# Mutating a minibinder against a bacterial guanylate cyclase domain-containing protein

The target was a bacterial guanylate cyclase domain-containing protein.

Target sequence: MKHDHKRFVAHFDMLGMKQAVLRNADEAWKALCDINEARKRIYQISIDIIGRNQIVENRVRTFFFSDTVIIFTLSDEPEDLYAILILSSELFSNALHRCVPMRGGIAHGEFFFNLEESLFLGKPLVRAYQIGECAQWIGIVVDQFIAKMAGSYPIGQEIIQWDVPQKNNELKNEYVINWPWIFRNNFTVKPVSLVAFYKAFQLLFGPYDDLQESAKIKYKNTVNFINSILNNL

Starting binder: MKLDIRIFNDPKALKKYIKEVLKTGEDTSLVQLRALIAMAKYYGKKDPEFKELAEKLEDLFDRKMKEKVRREENYRFFRQFM

Predicted starting complex, target first:
């Protein structure tokens, strides 16, 4: 009974969409469509890596509303752990390539859903939201329980320890998705400067100097993360 | 050839699978390559053959990633670094 409802759950939001809509609704709409396109590809990717059994095609579900994407697994088997980590990284990476900044978290626990009624309930959804929302960056925080589970599996470079700047000190978020490793050879100028990093997002959000300080901090912290990863290759 | 994630618990089968992937090269997706690199690096901490396989897989991944970035119109983020 209890294992039938335990799942991995990821929660992501697109950063700065309120301001993006007010600034340029057409570009904000394109960004939304781009994320939905990235979300739709999750099923194809999961088929490529998860199934040993051709009958069990898709162990992953997604839901997209407004600027929020939820990805969750049907169970918490080792296959599902690897799937939630890779698929979350793939969503984030595809968004980044389309110059859409996302922030999120991944957690584990009892989770109930009904896709037809758009009903979702569970502590892991709340936790994934909390650890993602508290992080002052563009990236994915992995709950410590998942990181401990992952220590028993050959997940290699997918998760790394990094001290994520956060709004409060009550949440420990020592583990994150190592997305800069994927593109380590695409960062041809090192260290990555804040100016170069932000340039990609300028179409959606305007000049850097016009950003609120809370937004500026997120870009600065993200550049620090990228350079930390690139220096330790 | 379909990757089964449970092969991760069988290092001998994993080596054989990776060697087959390296022979065929172009048929393996970027996601599958990323998974195989992670597995090879995990075992490569103590097995020099796995370390060498990981390096070869990384070279293949990097080539395919570079081609994807060059070909895809929506990959504008990294074009500014090229």

Every structure and every effect on binding described here was a computer prediction rather than a measurement.

## Step 1: Tyr75 to Lys

After Tyr75 was mutated to Lys, the binder was predicted to bind more loosely. In helix 4, the tyrosine had rested against target His97, whereas lysine found no steady partner. A flexible, charged chain probably could not replace the broad aromatic face. The starting sequence remained the working design.

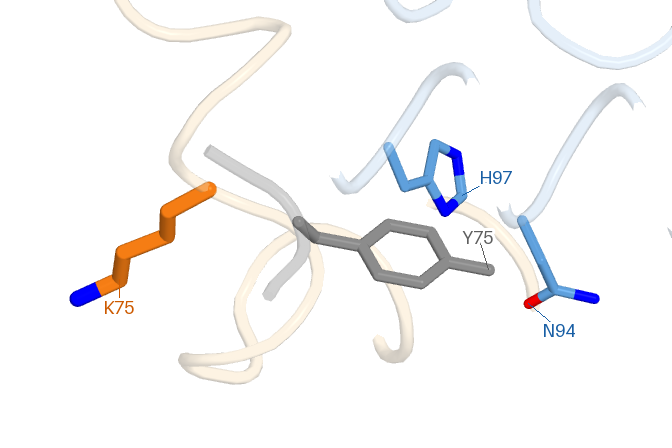
Tyr75 to Lys beside target Asn94 and His97, with the old side chain gray, the new one orange and target residues blue. Here and below, any dashes link polar atoms that lie close in one sampled model; the text goes by what most predictions agree on, which may be fewer bonds.

## Step 2: Phe77 to Met

Bearing the Phe77 to Met mutation, the binder had about the same predicted affinity. This helix 4 phenylalanine lay among target Leu96, His97, Phe187, Phe197, Ala200 and Phe201. Methionine lost Phe187 and Phe201 but kept the rest and added a backbone hydrogen bond with His97, suggesting that another hydrophobic residue could serve. The mutation was not kept.

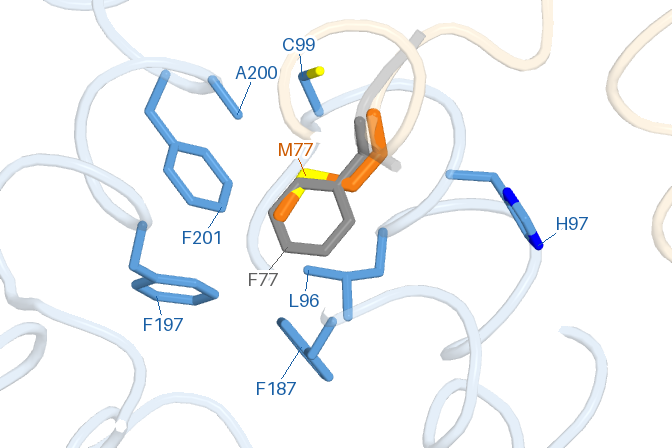
Phe77 to Met among target Leu96, His97, Phe187, Phe197, Ala200 and Phe201.

## Step 3: Phe77 to Lys

Set against the working design, the Phe77 to Lys variant was far inferior in computed binding and was discarded. It could not be placed reliably on the target, so its contacts were unknown. Since the similarly flexible methionine had been tolerated, the likely problem was a charge in a hydrophobic pocket.

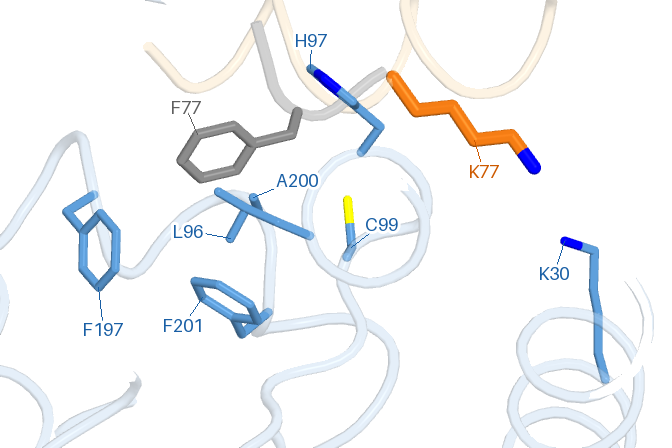
Phe77 to Lys, overlaid on the earlier pose, near target Leu96, His97, Phe197 and Phe201.

## Step 4: Ala38 to Ser

After Ala38 became Ser, the binder was expected to bind far more tightly. In helix 2, alanine had touched target Ile155; serine kept that contact and hydrogen-bonded to the same residue's backbone, as a small hydroxyl can in a tight space.

The binder also shifted. Its Ile7 met target Arg52 and its Tyr17 hydrogen-bonded to the backbone of target Ile50, while its Gln32 lost a bond to target Asp48. The benefit may have come from both the hydroxyl and the repositioning. Ser38 entered the working design.

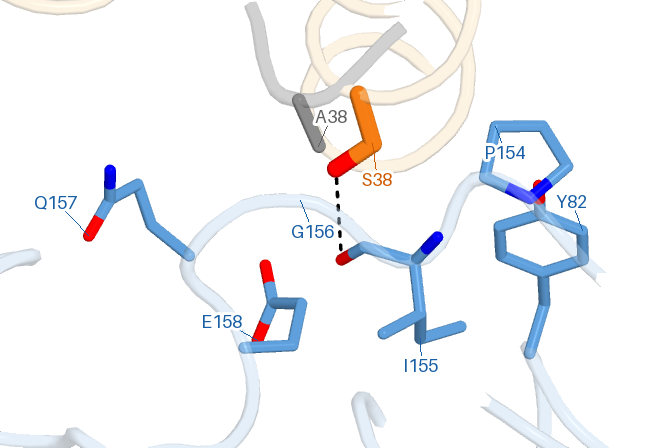
Ala38 to Ser near target Tyr82, Pro154, Ile155 and Glu158.

## Step 5: Arg79 to Phe

With Arg79 mutated to Phe, the binder was modelled as binding more strongly. The helix 4 arginine had made no steady contact, but phenylalanine nestled among target His97, Phe183, Asn186 and Phe187, plausibly burying their aromatic surfaces. Its neighbours changed partners too: binder Phe78 reached target Leu96, and binder Phe77 moved onto target Cys99. Phe79 was carried forward with Ser38.

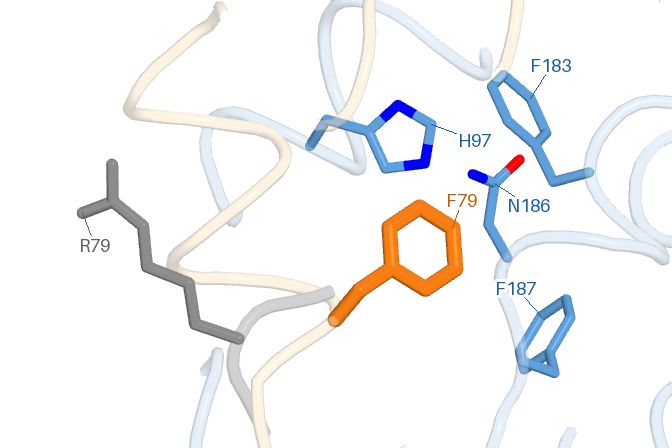
Arg79 to Phe among target His97, Phe183, Asn186 and Phe187.

## Step 6: Met82 to Leu

Compared with the working design, the Met82 to Leu variant showed far poorer predicted binding. The binder's C-terminal methionine had lain against target Phe187, Val192, Ala196 and Phe197, its backbone hydrogen-bonded to those of Thr188 and Val189. Leucine only contacted Thr188. Both side chains are hydrophobic, so the branched shape may have fitted poorly where a slender chain had reached in. Met82 stayed.

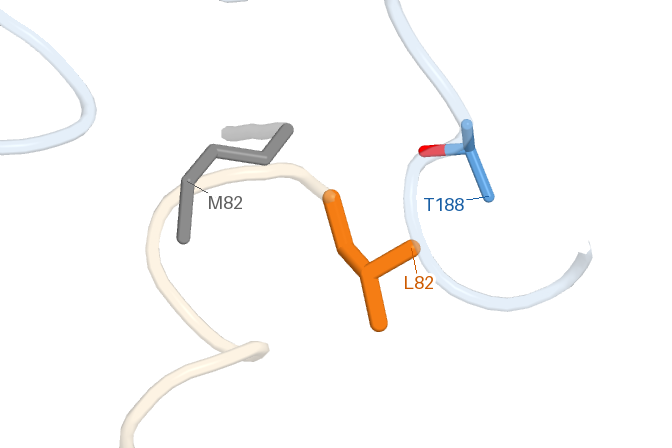
Met82 to Leu beside target Thr188, with the old binder overlaid on the new pose.

## Step 7: Tyr17 to Arg

After Tyr17 was changed to Arg, the binder was predicted to bind much more loosely. From helix 1, tyrosine had covered target Ile50, Gly51 and Arg52 and hydrogen-bonded to the Ile50 backbone. Arginine made no lasting contact, and the binder shifted, its Val21 and Thr24 also leaving Ile50. Loss of the ring, perhaps with repulsion from target Arg52, could explain this. Tyr17 was retained.

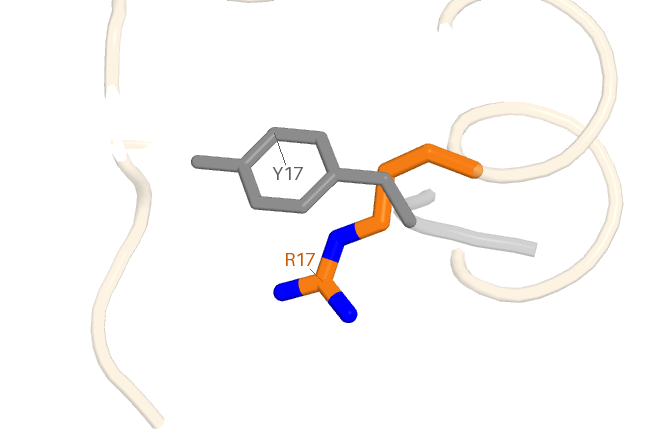
Tyr17 to Arg, with the old binder overlaid on the new pose and no target residue near enough to draw.

## Step 8: Asn9 to Arg

Bearing the Asn9 to Arg mutation, the binder was computed to bind far less strongly. This loop position had lacked a steady partner, and arginine formed a salt bridge with target Glu79. However, the binder moved, separating its Ile7 from target Arg52 and its Tyr17 from target Ile50. The new charge pair apparently did not repay those losses, and the mutation was dropped.

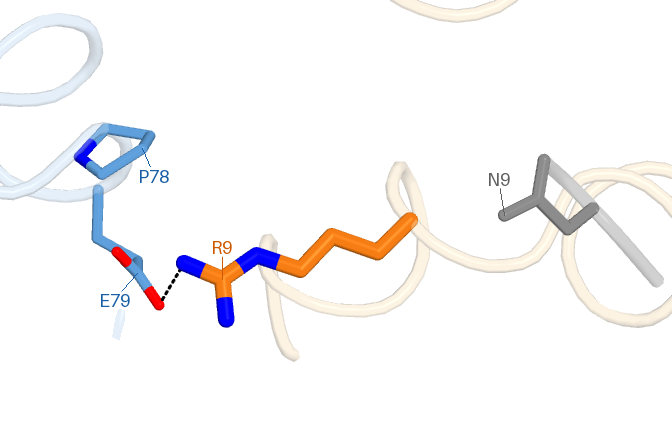
Asn9 to Arg near target Pro78 and Glu79, with the old binder overlaid on the new pose.

## Step 9: Phe8 to Tyr

Against the working design, the Phe8 to Tyr variant was far inferior in modelled binding. The loop phenylalanine had no stable contact in the working design, while tyrosine reached target Pro78, Tyr153 and Pro154. Again the binder shifted, and its Ile7 and Tyr17 lost their hold on target Arg52 and Ile50. A local gain seemed to have cost a better overall arrangement, and Phe8 stayed.

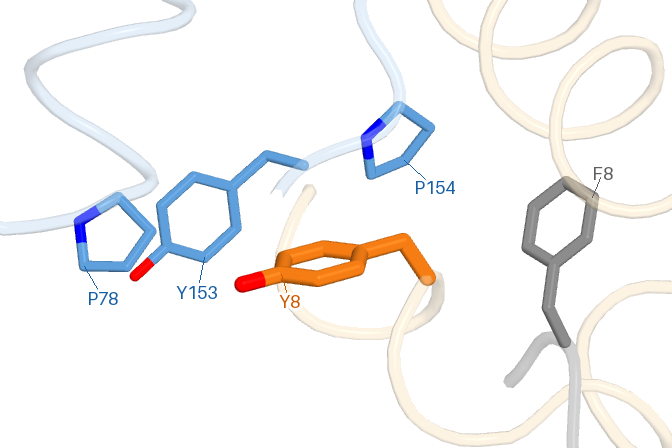
Phe8 to Tyr near target Pro78, Tyr153 and Pro154, with the old binder overlaid on the new pose.

## Step 10: Leu3 to Met

After Leu3 became Met, binding was expected to be looser. In the N-terminal loop, leucine had sat against target Pro78, Tyr82, Tyr153 and Pro154. In a shifted pose, methionine merely grazed another stretch of the target, Asp48 to Gly51. The compact, branched leucine probably suited that cluster of rings better, and it was kept.

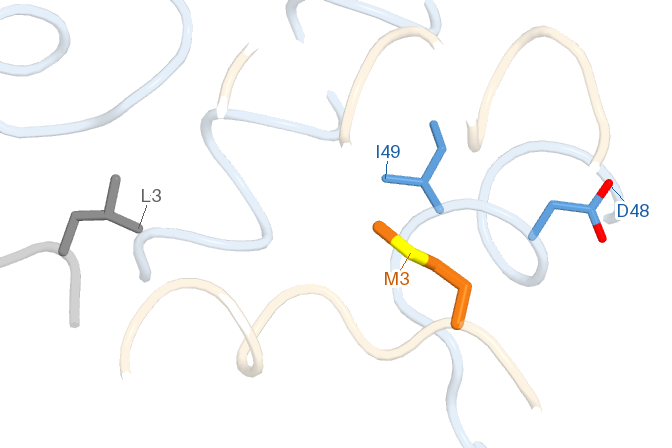
Leu3 to Met near target Asp48 and Ile49, with the old binder overlaid on the new pose.

## Step 11: Val69 to Ser

With Val69 mutated to Ser, the binder was predicted to bind far less strongly. The helix 3 valine had pressed against target Phe183 and Asn186, but serine only brushed Asn186. The pose changed as well, costing contacts at binder Ile7 and Tyr17. A small polar residue was presumably a poor cover for the Phe183 ring. The working design kept Val69.

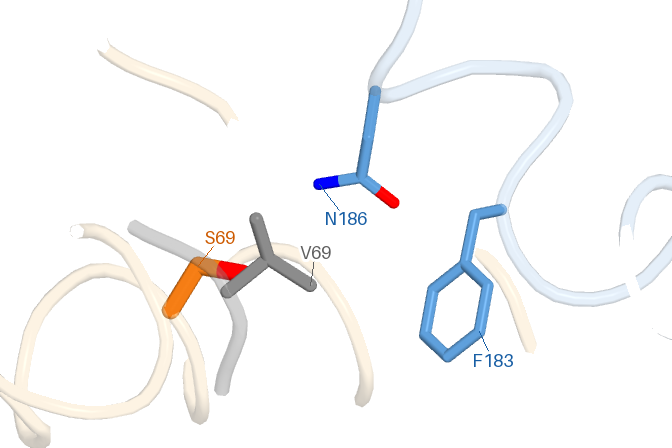
Val69 to Ser beside target Phe183 and Asn186.

## Step 12: Tyr42 to Gly

Set beside the working design, the Tyr42 to Gly variant was about equal in computed binding. The helix 2 tyrosine had leaned on target Pro154, while glycine only skimmed Pro154, Ile155 and Gly156. The binder shifted and lost contacts at Ile7 and Tyr17, but its Ile5 now touched target Ile50 and formed a backbone hydrogen bond with target Ile49. This alternative grip on the same loop may have compensated. The mutation was not adopted.

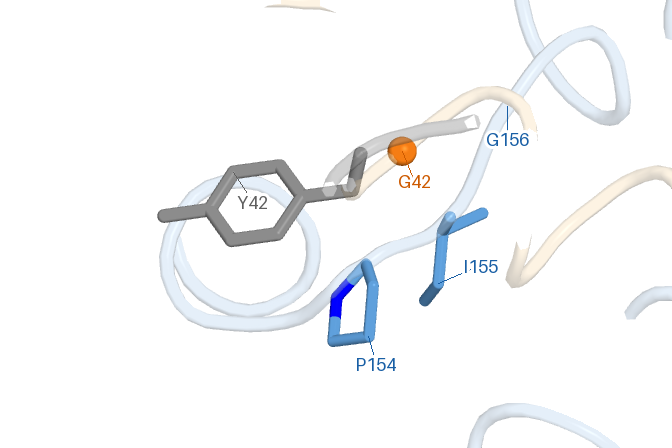
Tyr42 to Gly near target Pro154, Ile155 and Gly156.

## Step 13: Asn74 to Asp

After Asn74 was changed to Asp, the binder was modelled as binding more loosely. In helix 4, a simple contact with target Arg98 became a salt bridge, so the local chemistry did not explain the decline. An accompanying shift, which broke contacts at binder Ile7 and Tyr17, may have mattered more. Asn74 remained.

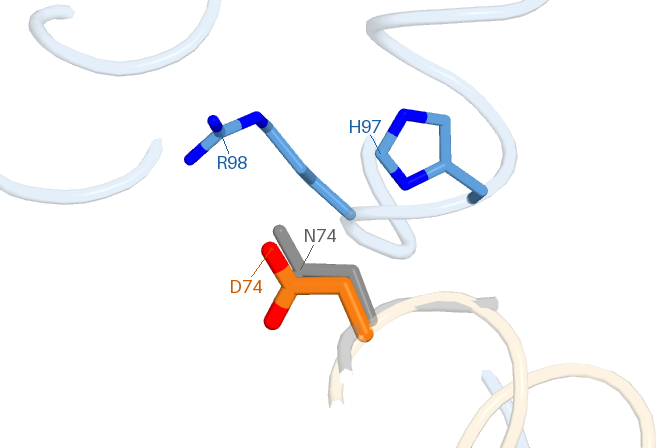
Asn74 to Asp beside target His97 and Arg98.

## Step 14: Ile7 to Gln

Bearing the Ile7 to Gln mutation, the binder had much weaker predicted affinity. The loop isoleucine had lain against target Arg52, whose side chain offers a nonpolar stem as well as a charge. Glutamine, perhaps too polar for that role, held no steady contact. The binder moved, and its Tyr17 left target Ile50 and Gly51. Ile7 was retained.

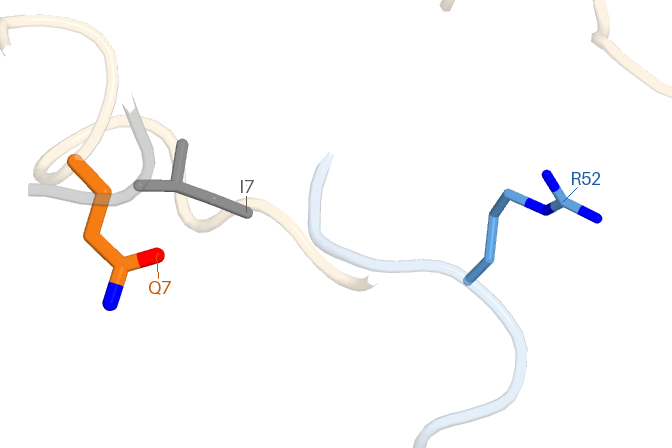
Ile7 to Gln beside target Arg52.

## Step 15: Lys2 to Thr

Compared with the working design, the Lys2 to Thr variant was inferior in predicted binding. This loop lysine had scarcely reached target Tyr153, whereas threonine contacted target Arg52. In the altered pose, binder Ile7 lost that arginine and binder Tyr17 lost target Ile50, apparently an unfavorable exchange. The mutation was set aside.

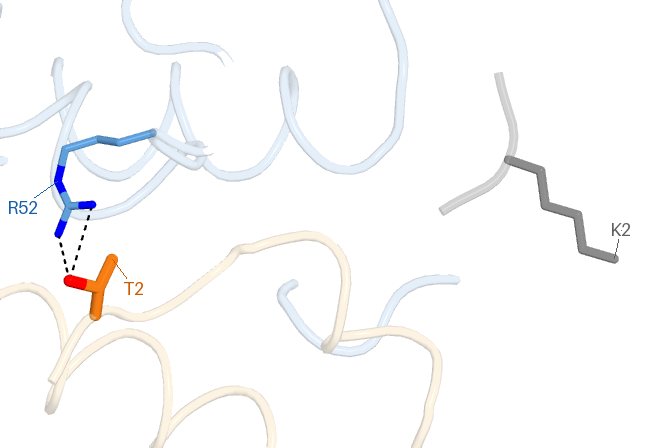
Lys2 to Thr near target Arg52, with the old binder overlaid on the new pose.

## What this target wants from a binder

The best design combined Ala38 to Ser with Arg79 to Phe. Its interface was modelled with confidence, and its predicted binding was far better than at the start.

Final binder: MKLDIRIFNDPKALKKYIKEVLKTGEDTSLVQLRALISMAKYYGKKDPEFKELAEKLEDLFDRKMKEKVRREENYRFFFQFM

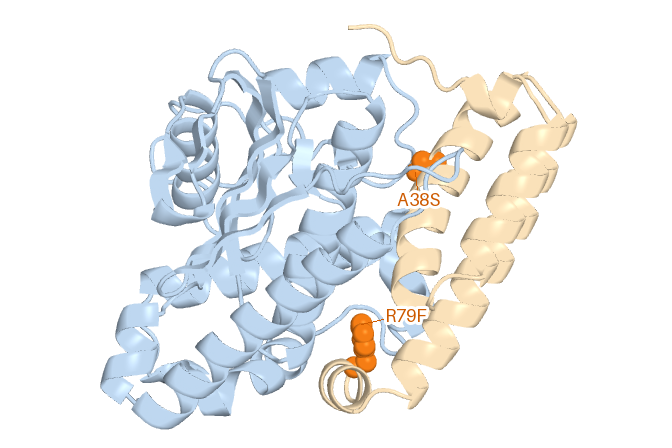
The final complex, with the target pale blue, the binder pale orange and the mutated Ser38 and Phe79 side chains as orange spheres.

The predictions favor hydrophobic coverage around target His97, Phe183, Phe187 and Phe197. On the binder, that means aromatic residues at 75, 78 and 79, valine at 69 and methionine at 82. Position 77, tested only in the starting design, accepted methionine but not lysine.

They also favor a small hydrogen-bond donor at binder position 38, facing the backbone of target Ile155, and leucine at 3, against target Tyr82 and Pro154. The target's Ile50 to Arg52 loop appears to need a partner, supplied here by binder Ile7 and Tyr17. Salt bridges joined binder Arg34 to target Glu90 and Glu158, and binder Glu58 and Asp62 to target Arg184, though no step tested them.

The predictions argue against polar or charged replacements at hydrophobic contacts, and against treating leucine and methionine as interchangeable. They also disfavor new contacts, even salt bridges, that come at the expense of the binder's hold on the target's Ile50 loop.